# Nanobody design against an NHLP-related RiPP peptide

The target was an NHLP-related RiPP peptide from Dokdonella sp.

Target sequence: MIKGTPSSDAIAKVLERLSTDRDFREQMLGDPVGAMQAHGIDVDPQGVPATRKLPSMADVASIHKQFVADPQTDKSCIAVLLVVGAK

Starting nanobody, numbered sequentially: QVQLQESGGGVVGPGGSLRLACAFSGRISSDTIIAWFRQTPGEERDFVAAILLKRGFKSYGDFVEGRFTITRDNAKNTVNLQMNFLKPEDTADYYCAAITDVDKLPDFDYWGQGTQVTVSS

Folding the sequences together gives this model.
Amino acid sequence: MIKGTPSSDAIAKVLERLSTDRDFREQMLGDPVGAMQAHGIDVDPQGVPATRKLPSMADVASIHKQFVADPQTDKSCIAVLLVVGAK
Amino acid sequence: QVQLQESGGGVVGPGGSLRLACAFSGRISSDTIIAWFRQTPGEERDFVAAILLKRGFKSYGDFVEGRFTITRDNAKNTVNLQMNFLKPEDTADYYCAAITDVDKLPDFDYWGQGTQVTVSS
């Protein structure tokens, strides 16, 4: 799924962009593996749900605010973004 | 290893509210994501909402449109889904599910039995 532990800076930047940057959200929908890799986050394609969806910008903004307040890193922080496409 | 039990389903008129609860027990870790899904007969399951137990991070399906709120009740070991402004299209079986190992995404490992929500006049 996600290889290694992404840095807190990488997670924070992805969350910021998903909450504010509609072009980045389109990149993430079209190629989540490539978009994450651009921020140094390695995602196994098999872990990406077949349905490509993202949490709303407002939902991501809330996650970003909570993350920045206590930037502990682990795979689950990214996983919660990906589960919206699960079935 | 993980047990999930839904409750709170029922029949309500359009515009009404219901509160679903998912009681969880067993080998639950802080990295666990608990989610609600719903399914209408003959259709695929739809993602409704999820919460990361560790951090309280929440995400919602597109159709929720601010009408539902997922929360964790630490004292009762439940994850609740507050459903407001219910519409007939919200009629479905609602399932609680858990993924305790995020390396198994997109597959949820544990599922409850479901609780029926019916929105009718």

All structures and binding outcomes here were computed, and none was checked by experiment.

## 1. F57L

In the starting design, the first incumbent, CDR2 residue F57 lay against target I63, Q66, F67, C77 and V80. Once F57L was introduced, the nanobody became a much weaker predicted binder. The mutant had no reliable pose. Leucine probably could not cover this largely hydrophobic patch as the flat phenyl ring had.

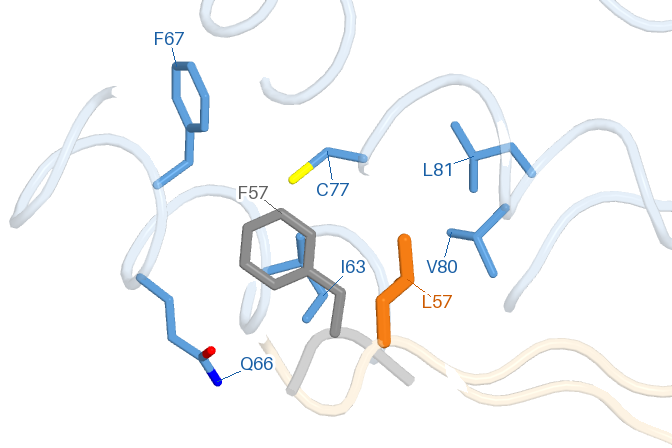
F57L near target I63, Q66, F67, C77 and V80, with the old side chain gray, the new one orange and target residues blue. In every panel, a dashed line is a polar contact in that particular model; some don't hold up in repeat predictions, and the text doesn't count them.

## 2. R55Y+G56L

In CDR2, R55 hydrogen-bonded to the backbone of target Q66 and D70, while G56 grazed Q66. Relative to the incumbent, R55Y+G56L seemed to strongly disfavor modelled complex formation. Y55 kept the D70 bond and met target C77, but L56 found no steady partner, and binder S59 lost its bond to the target V80 backbone. Losing either arginine's polar reach or glycine's flexibility could have been responsible.

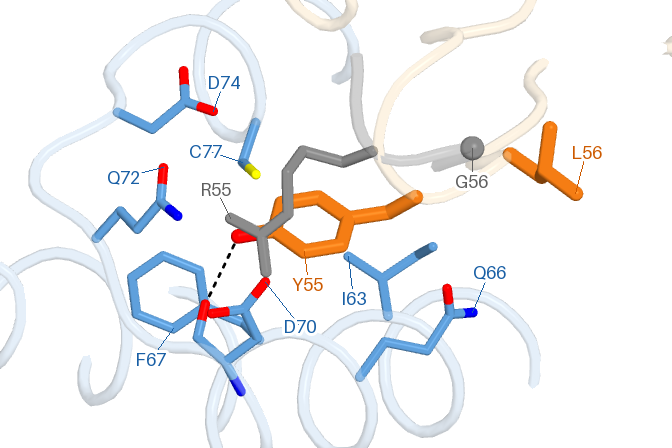
R55Y+G56L near target Q66, D70 and C77.

## 3. L52W+K54R

CDR2 residue L52 rested on target S76 and V80, and K54 formed a salt bridge with target D74. With L52W+K54R swapped in, the nanobody ended up a far weaker predicted binder. It could not be placed reliably. Arginine preserved the charge, so crowding by tryptophan was the likelier cause, though the mutations were not separated.

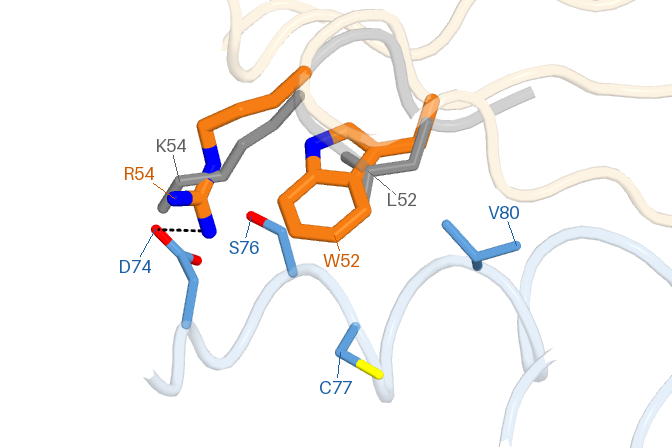
L52W+K54R near target D74, S76 and V80.

## 4. V102A

V102 in CDR3 sat against target K75, S76 and A79. Once V102A was introduced, predicted binding became weaker. Alanine only brushed target M1, probably leaving that helical surface uncovered with no other binder residue taking over.

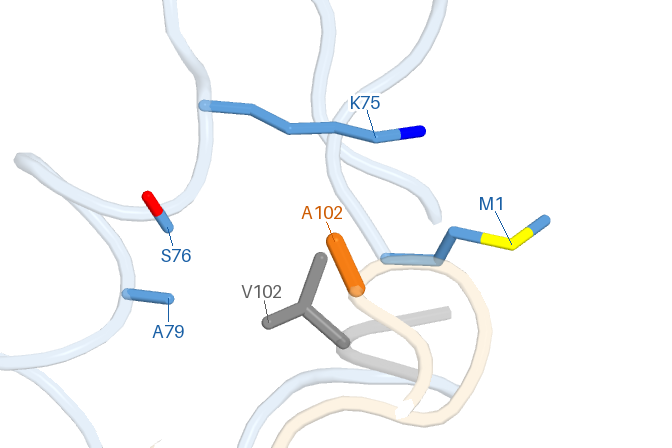
V102A near target M1, K75, S76 and A79.

## 5. D31E+F57I

CDR1 residue D31 lay near the like-charged target D74, and F57 covered the patch around target F67. Relative to the incumbent, D31E+F57I was predicted to strongly disfavor the complex. E31 skimmed target K75 and S76, while I57 retained I63, C77 and V80 but missed Q66 and F67. Binder E44 and K54 also lost their salt bridges. This fitted a need for the ring at 57, although D31E may have contributed.

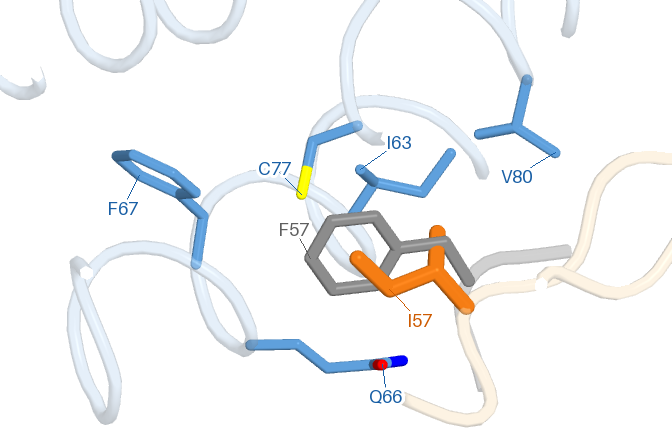
F57I near target I63, Q66, F67, C77 and V80.

## 6. K104R+P106D

In CDR3, K104 had no steady target contact, and P106 leaned on target G47 and P49. With K104R+P106D swapped in, the nanobody ended up a stronger predicted binder and became the incumbent.

The new side chains made only glancing contact around target G47 to P49, but their neighbors engaged more. Binder L105 gained a backbone hydrogen bond with target G47, and D103 met target M1 and bonded to the I2 backbone. Binder I33 left target V80, and Y60 lost its bond to target D59. Removing proline may have let the loop settle better, but neither mutation was tested alone.

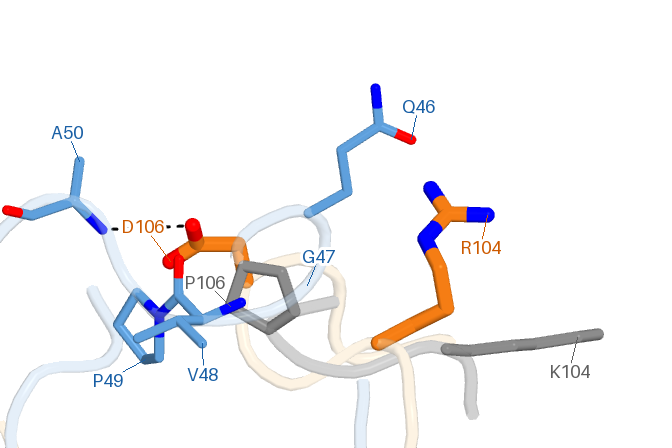
K104R+P106D near target G47, V48 and P49.

## 7. L52F

In the new incumbent, CDR2 residue L52 contacted target S76. Once L52F was introduced, the nanobody became a much weaker predicted binder. F52 still reached S76, but binder F37, F47 and S59 lost interactions with target K87, V83 and V80, respectively. The bulky ring may have pushed the binding face out of alignment.

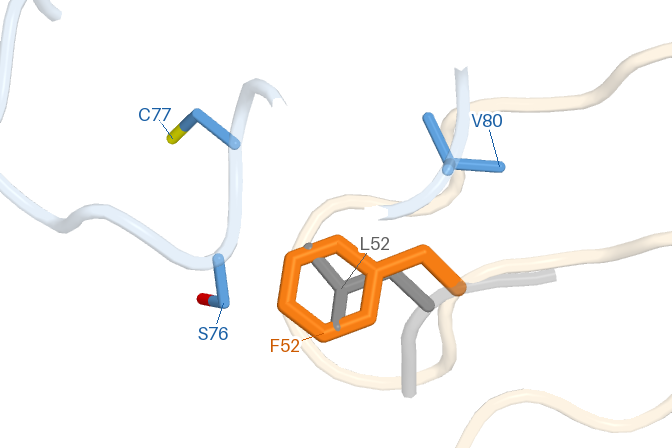
L52F near target S76, C77 and V80.

## 8. I33F+L52P

I33 in CDR1 touched target A79, and L52 touched nearby S76. Relative to the incumbent, I33F+L52P seemed to heavily disfavor modelled complex formation. No dependable pose emerged. Phenylalanine may have crowded the target helix, or proline may have distorted the start of CDR2.

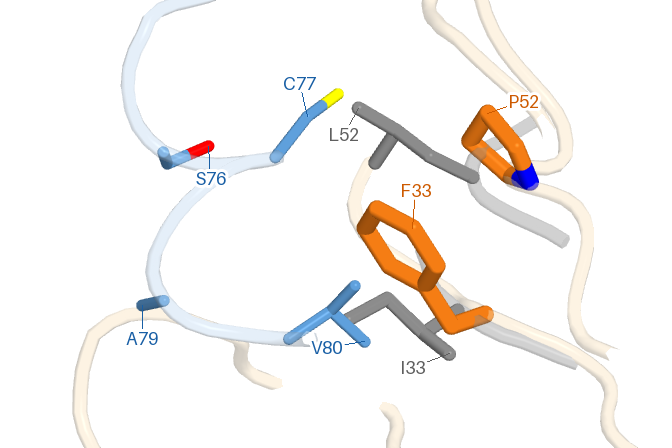
I33F+L52P near target S76, A79 and V80.

## 9. S59I+D103V

S59 in CDR2 contacted target P55 and hydrogen-bonded to the V80 backbone. D103 in CDR3 bonded to the backbone of target M1 and I2 and formed a salt bridge with K75. With S59I+D103V swapped in, the nanobody was predicted to bind about like the incumbent, which was kept.

I59 nestled against target P55 and V84, V103 made little contact, and binder I33 shifted from target A79 to V80 and V83. New hydrophobic contact may have offset the lost polar bonds.

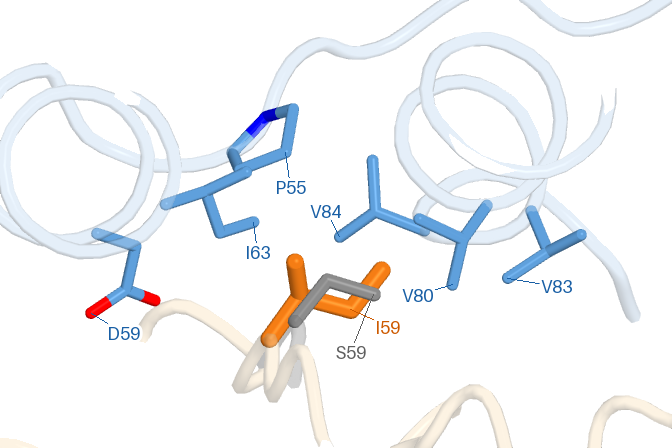
S59I near target P55, V80 and V84.

## 10. I33Y+V102T

I33 in CDR1 and V102 in CDR3 both met target A79, and V102 also reached K75 and S76. Once I33Y+V102T was introduced, predicted binding became far weaker. The pose was uncertain. Threonine is close to valine in shape, so a second aromatic at 33 was the more plausible culprit, although V102T could not be excluded.

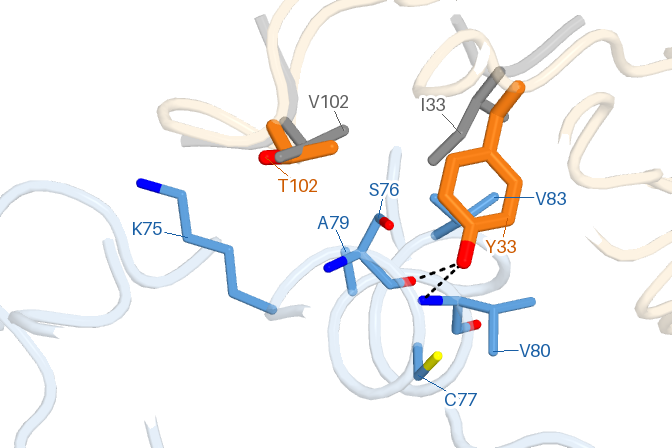
I33Y+V102T near target K75, S76 and A79.

## 11. V102L

V102 still lay on target K75, S76 and A79. Relative to the incumbent, V102L seemed to leave modelled complex formation about unchanged, and it was not carried forward. Leucine retained S76 and A79, while binder D103 lost its links to target I2 and K75. Gains by binder I33 and S59 at target V80, and by R55 at Q66, may have compensated.

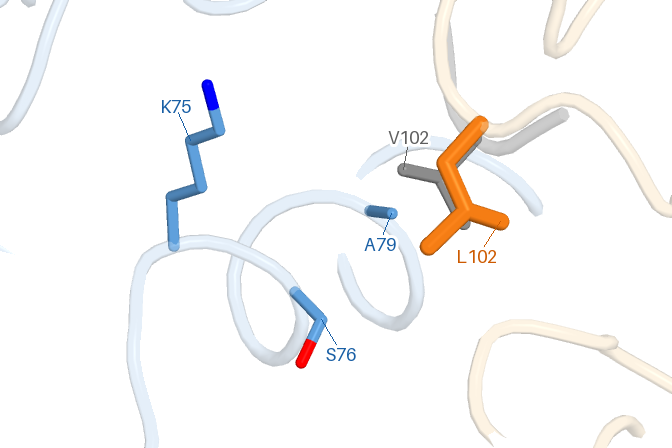
V102L near target K75, S76 and A79.

## 12. L52N+F57W

In CDR2, L52 met target S76, and F57 spanned I63, Q66, F67, C77 and V80. With L52N+F57W swapped in, the nanobody ended up a much weaker predicted binder. No trustworthy pose was found. Tryptophan may have been too large for the patch, or asparagine's amide poorly suited to the helix face.

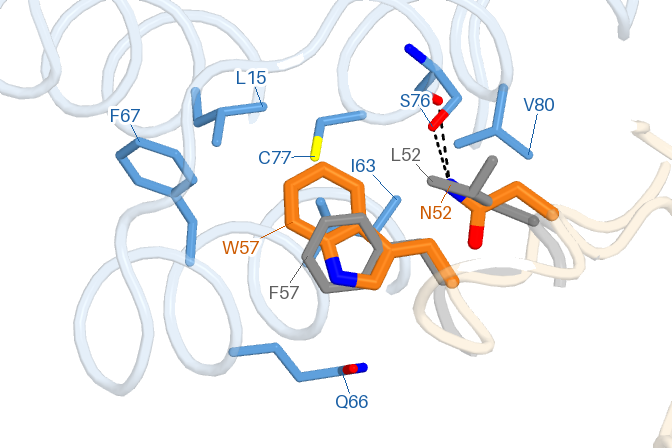
L52N+F57W near target I63, F67, S76 and V80.

## 13. V102D+D103Y

In CDR3, V102 covered target K75, S76 and A79, while D103 engaged M1, I2 and K75. Once V102D+D103Y was introduced, the nanobody became a tighter predicted binder and replaced the incumbent.

D102 only grazed target M1, but Y103 took over S76 and A79 and hydrogen-bonded to S76. Binder R55 and S59 gained contacts with target Q66 and V80, while K54 lost its salt bridge and F108 left target A86. Unlike in V102A, a neighbor covered the vacated surface, which may explain why valine was dispensable here. The gain could be assigned only to the pair.

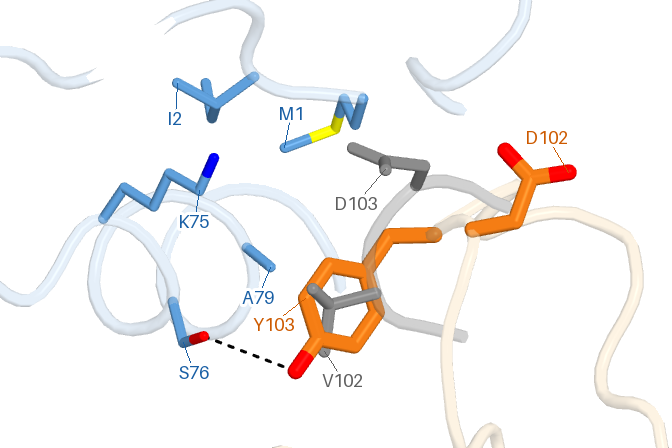
V102D+D103Y near target M1, K75, S76 and A79.

## 14. K58V+D106K

K58 in CDR2 lightly touched target I63 and V80. D106 in CDR3 now rested on target P49 and hydrogen-bonded to the A50 backbone. Relative to the incumbent, K58V+D106K was predicted to strongly disfavor the complex.

V58 just reached target I63, K106 turned to Q46, and binder R55 lost bonds to target Q66 and D74. Lysine cannot accept a backbone hydrogen bond as aspartate can, which may have mattered alongside any effect of K58V.

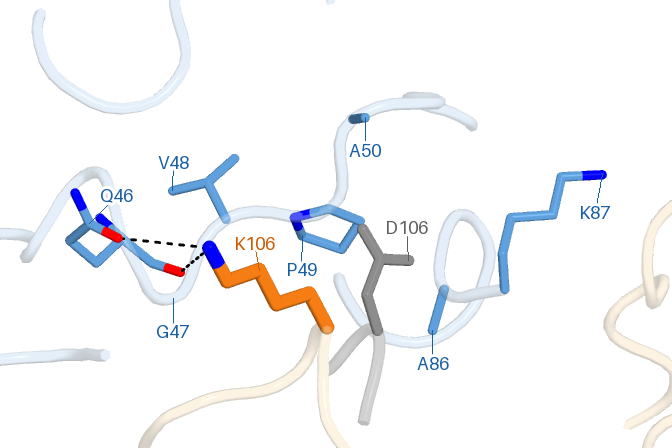
D106K near target Q46, P49 and A50.

## 15. D31S+D106V

D31 in CDR1 only skimmed target S76, whereas D106 held the target loop at P49 and A50. With D31S+D106V swapped in, the nanobody ended up a far weaker predicted binder. Its position could not be modelled reliably. Valine's lack of a hydrogen-bonding side chain was a plausible cause, but D31S was not tested separately.

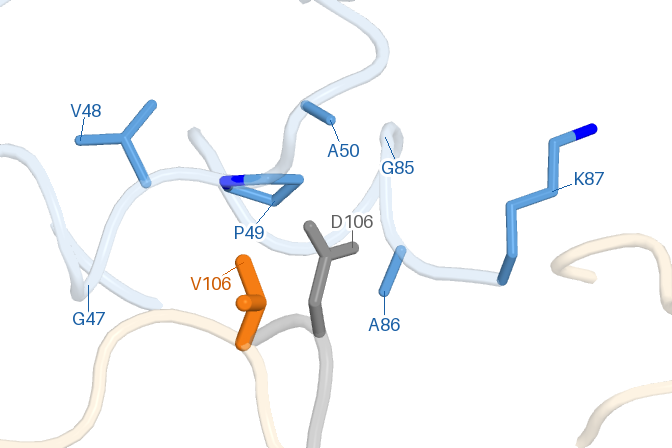
D106V, overlaid on the earlier design's pose, near target P49, A50 and K87.

## 16. F108L

F108 in CDR3 lay against target V83. Once F108L was introduced, predicted binding became much weaker. Leucine met target A86 instead, and binder R45, R55 and S59 lost interactions with target K87, Q66 and V80. New salt bridges to target K53 and D74 evidently did not compensate. The ring's fit against V83 may have steadied the wider interface.

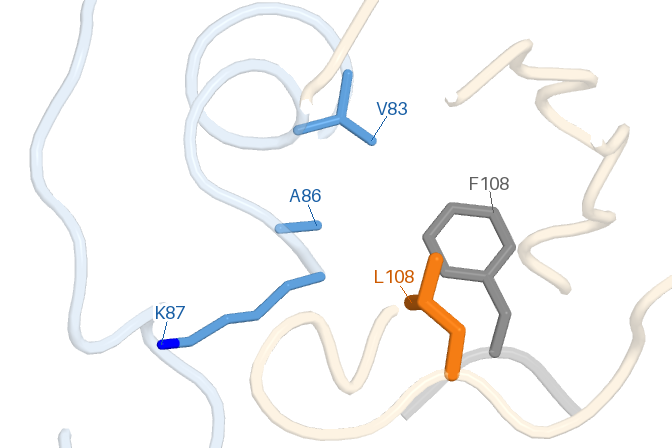
F108L near target V83, A86 and K87.

## 17. L52T

CDR2 residue L52 remained in contact with target S76. Relative to the incumbent, L52T seemed to favor modelled complex formation, and the mutant became the new incumbent. T52 reached both S76 and V80, while binder I33 gained target S76 and Y103 gained K75. Binder R55 lost its salt bridge to target D74, and F57 left V80. The compact, branched side chain probably allowed a closer fit against the helix.

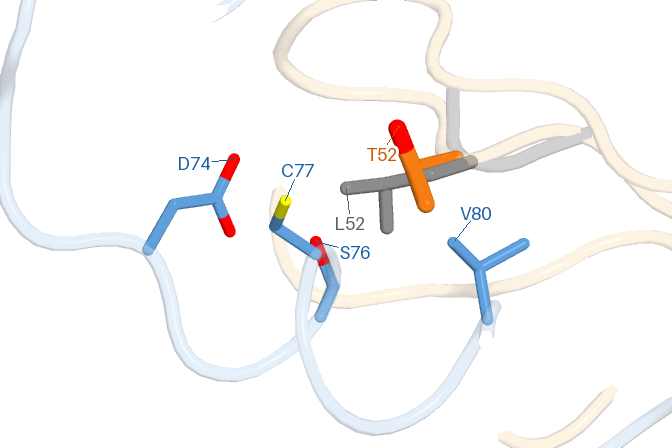
L52T near target S76, C77 and V80.

## The final design

The best design carried L52T+V102D+D103Y+K104R+P106D. Its predicted binding was far better than that of the start, and its interface was modelled with confidence.

Final sequence: QVQLQESGGGVVGPGGSLRLACAFSGRISSDTIIAWFRQTPGEERDFVAAITLKRGFKSYGDFVEGRFTITRDNAKNTVNLQMNFLKPEDTADYYCAAITDDYRLDDFDYWGQGTQVTVSS

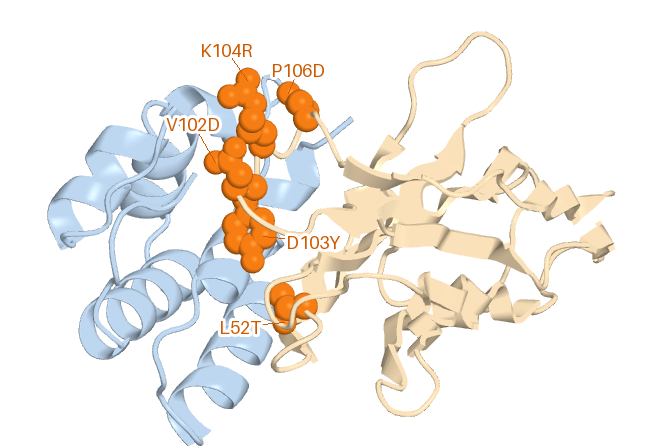
The whole final complex, with the target pale blue, the binder pale orange and side chains that differ from the start shown as orange spheres.

## What the target wants

The predictions favored phenylalanine at binder 57, against target I63, Q66, F67 and C77, and at 108, against V83. Leucine was a poor substitute at both. Along target K75 to V80, they favored compact, branched side chains at binder 33 and 52, here isoleucine and threonine. They also favored CDR3 coverage of target S76 and A79, from valine or leucine at 102 or, better, tyrosine at 103 paired with D102.

At the edges, the preferred design used binder R55 and D106, introduced with R104, to hydrogen-bond to the target backbone. Binder L105 bridged target M1, P49, L82 and V83, and S59 met P55 and V80. The framework, never mutated, placed F47 on target V83 and V84, gathered F37, E44, R45 and D46 around K87, and paired D62 with K53.

The predictions argued against aromatics at binder 33 or 52, against shrinking 102 without replacing its contacts, and against giving up F57, F108, R55 or D106. For 33, 55 and 106, that evidence came only from double mutants. Salt bridges to target D74 and K75 appeared expendable, so the models favored preserving close hydrophobic fit and backbone hydrogen bonds over adding charge pairs.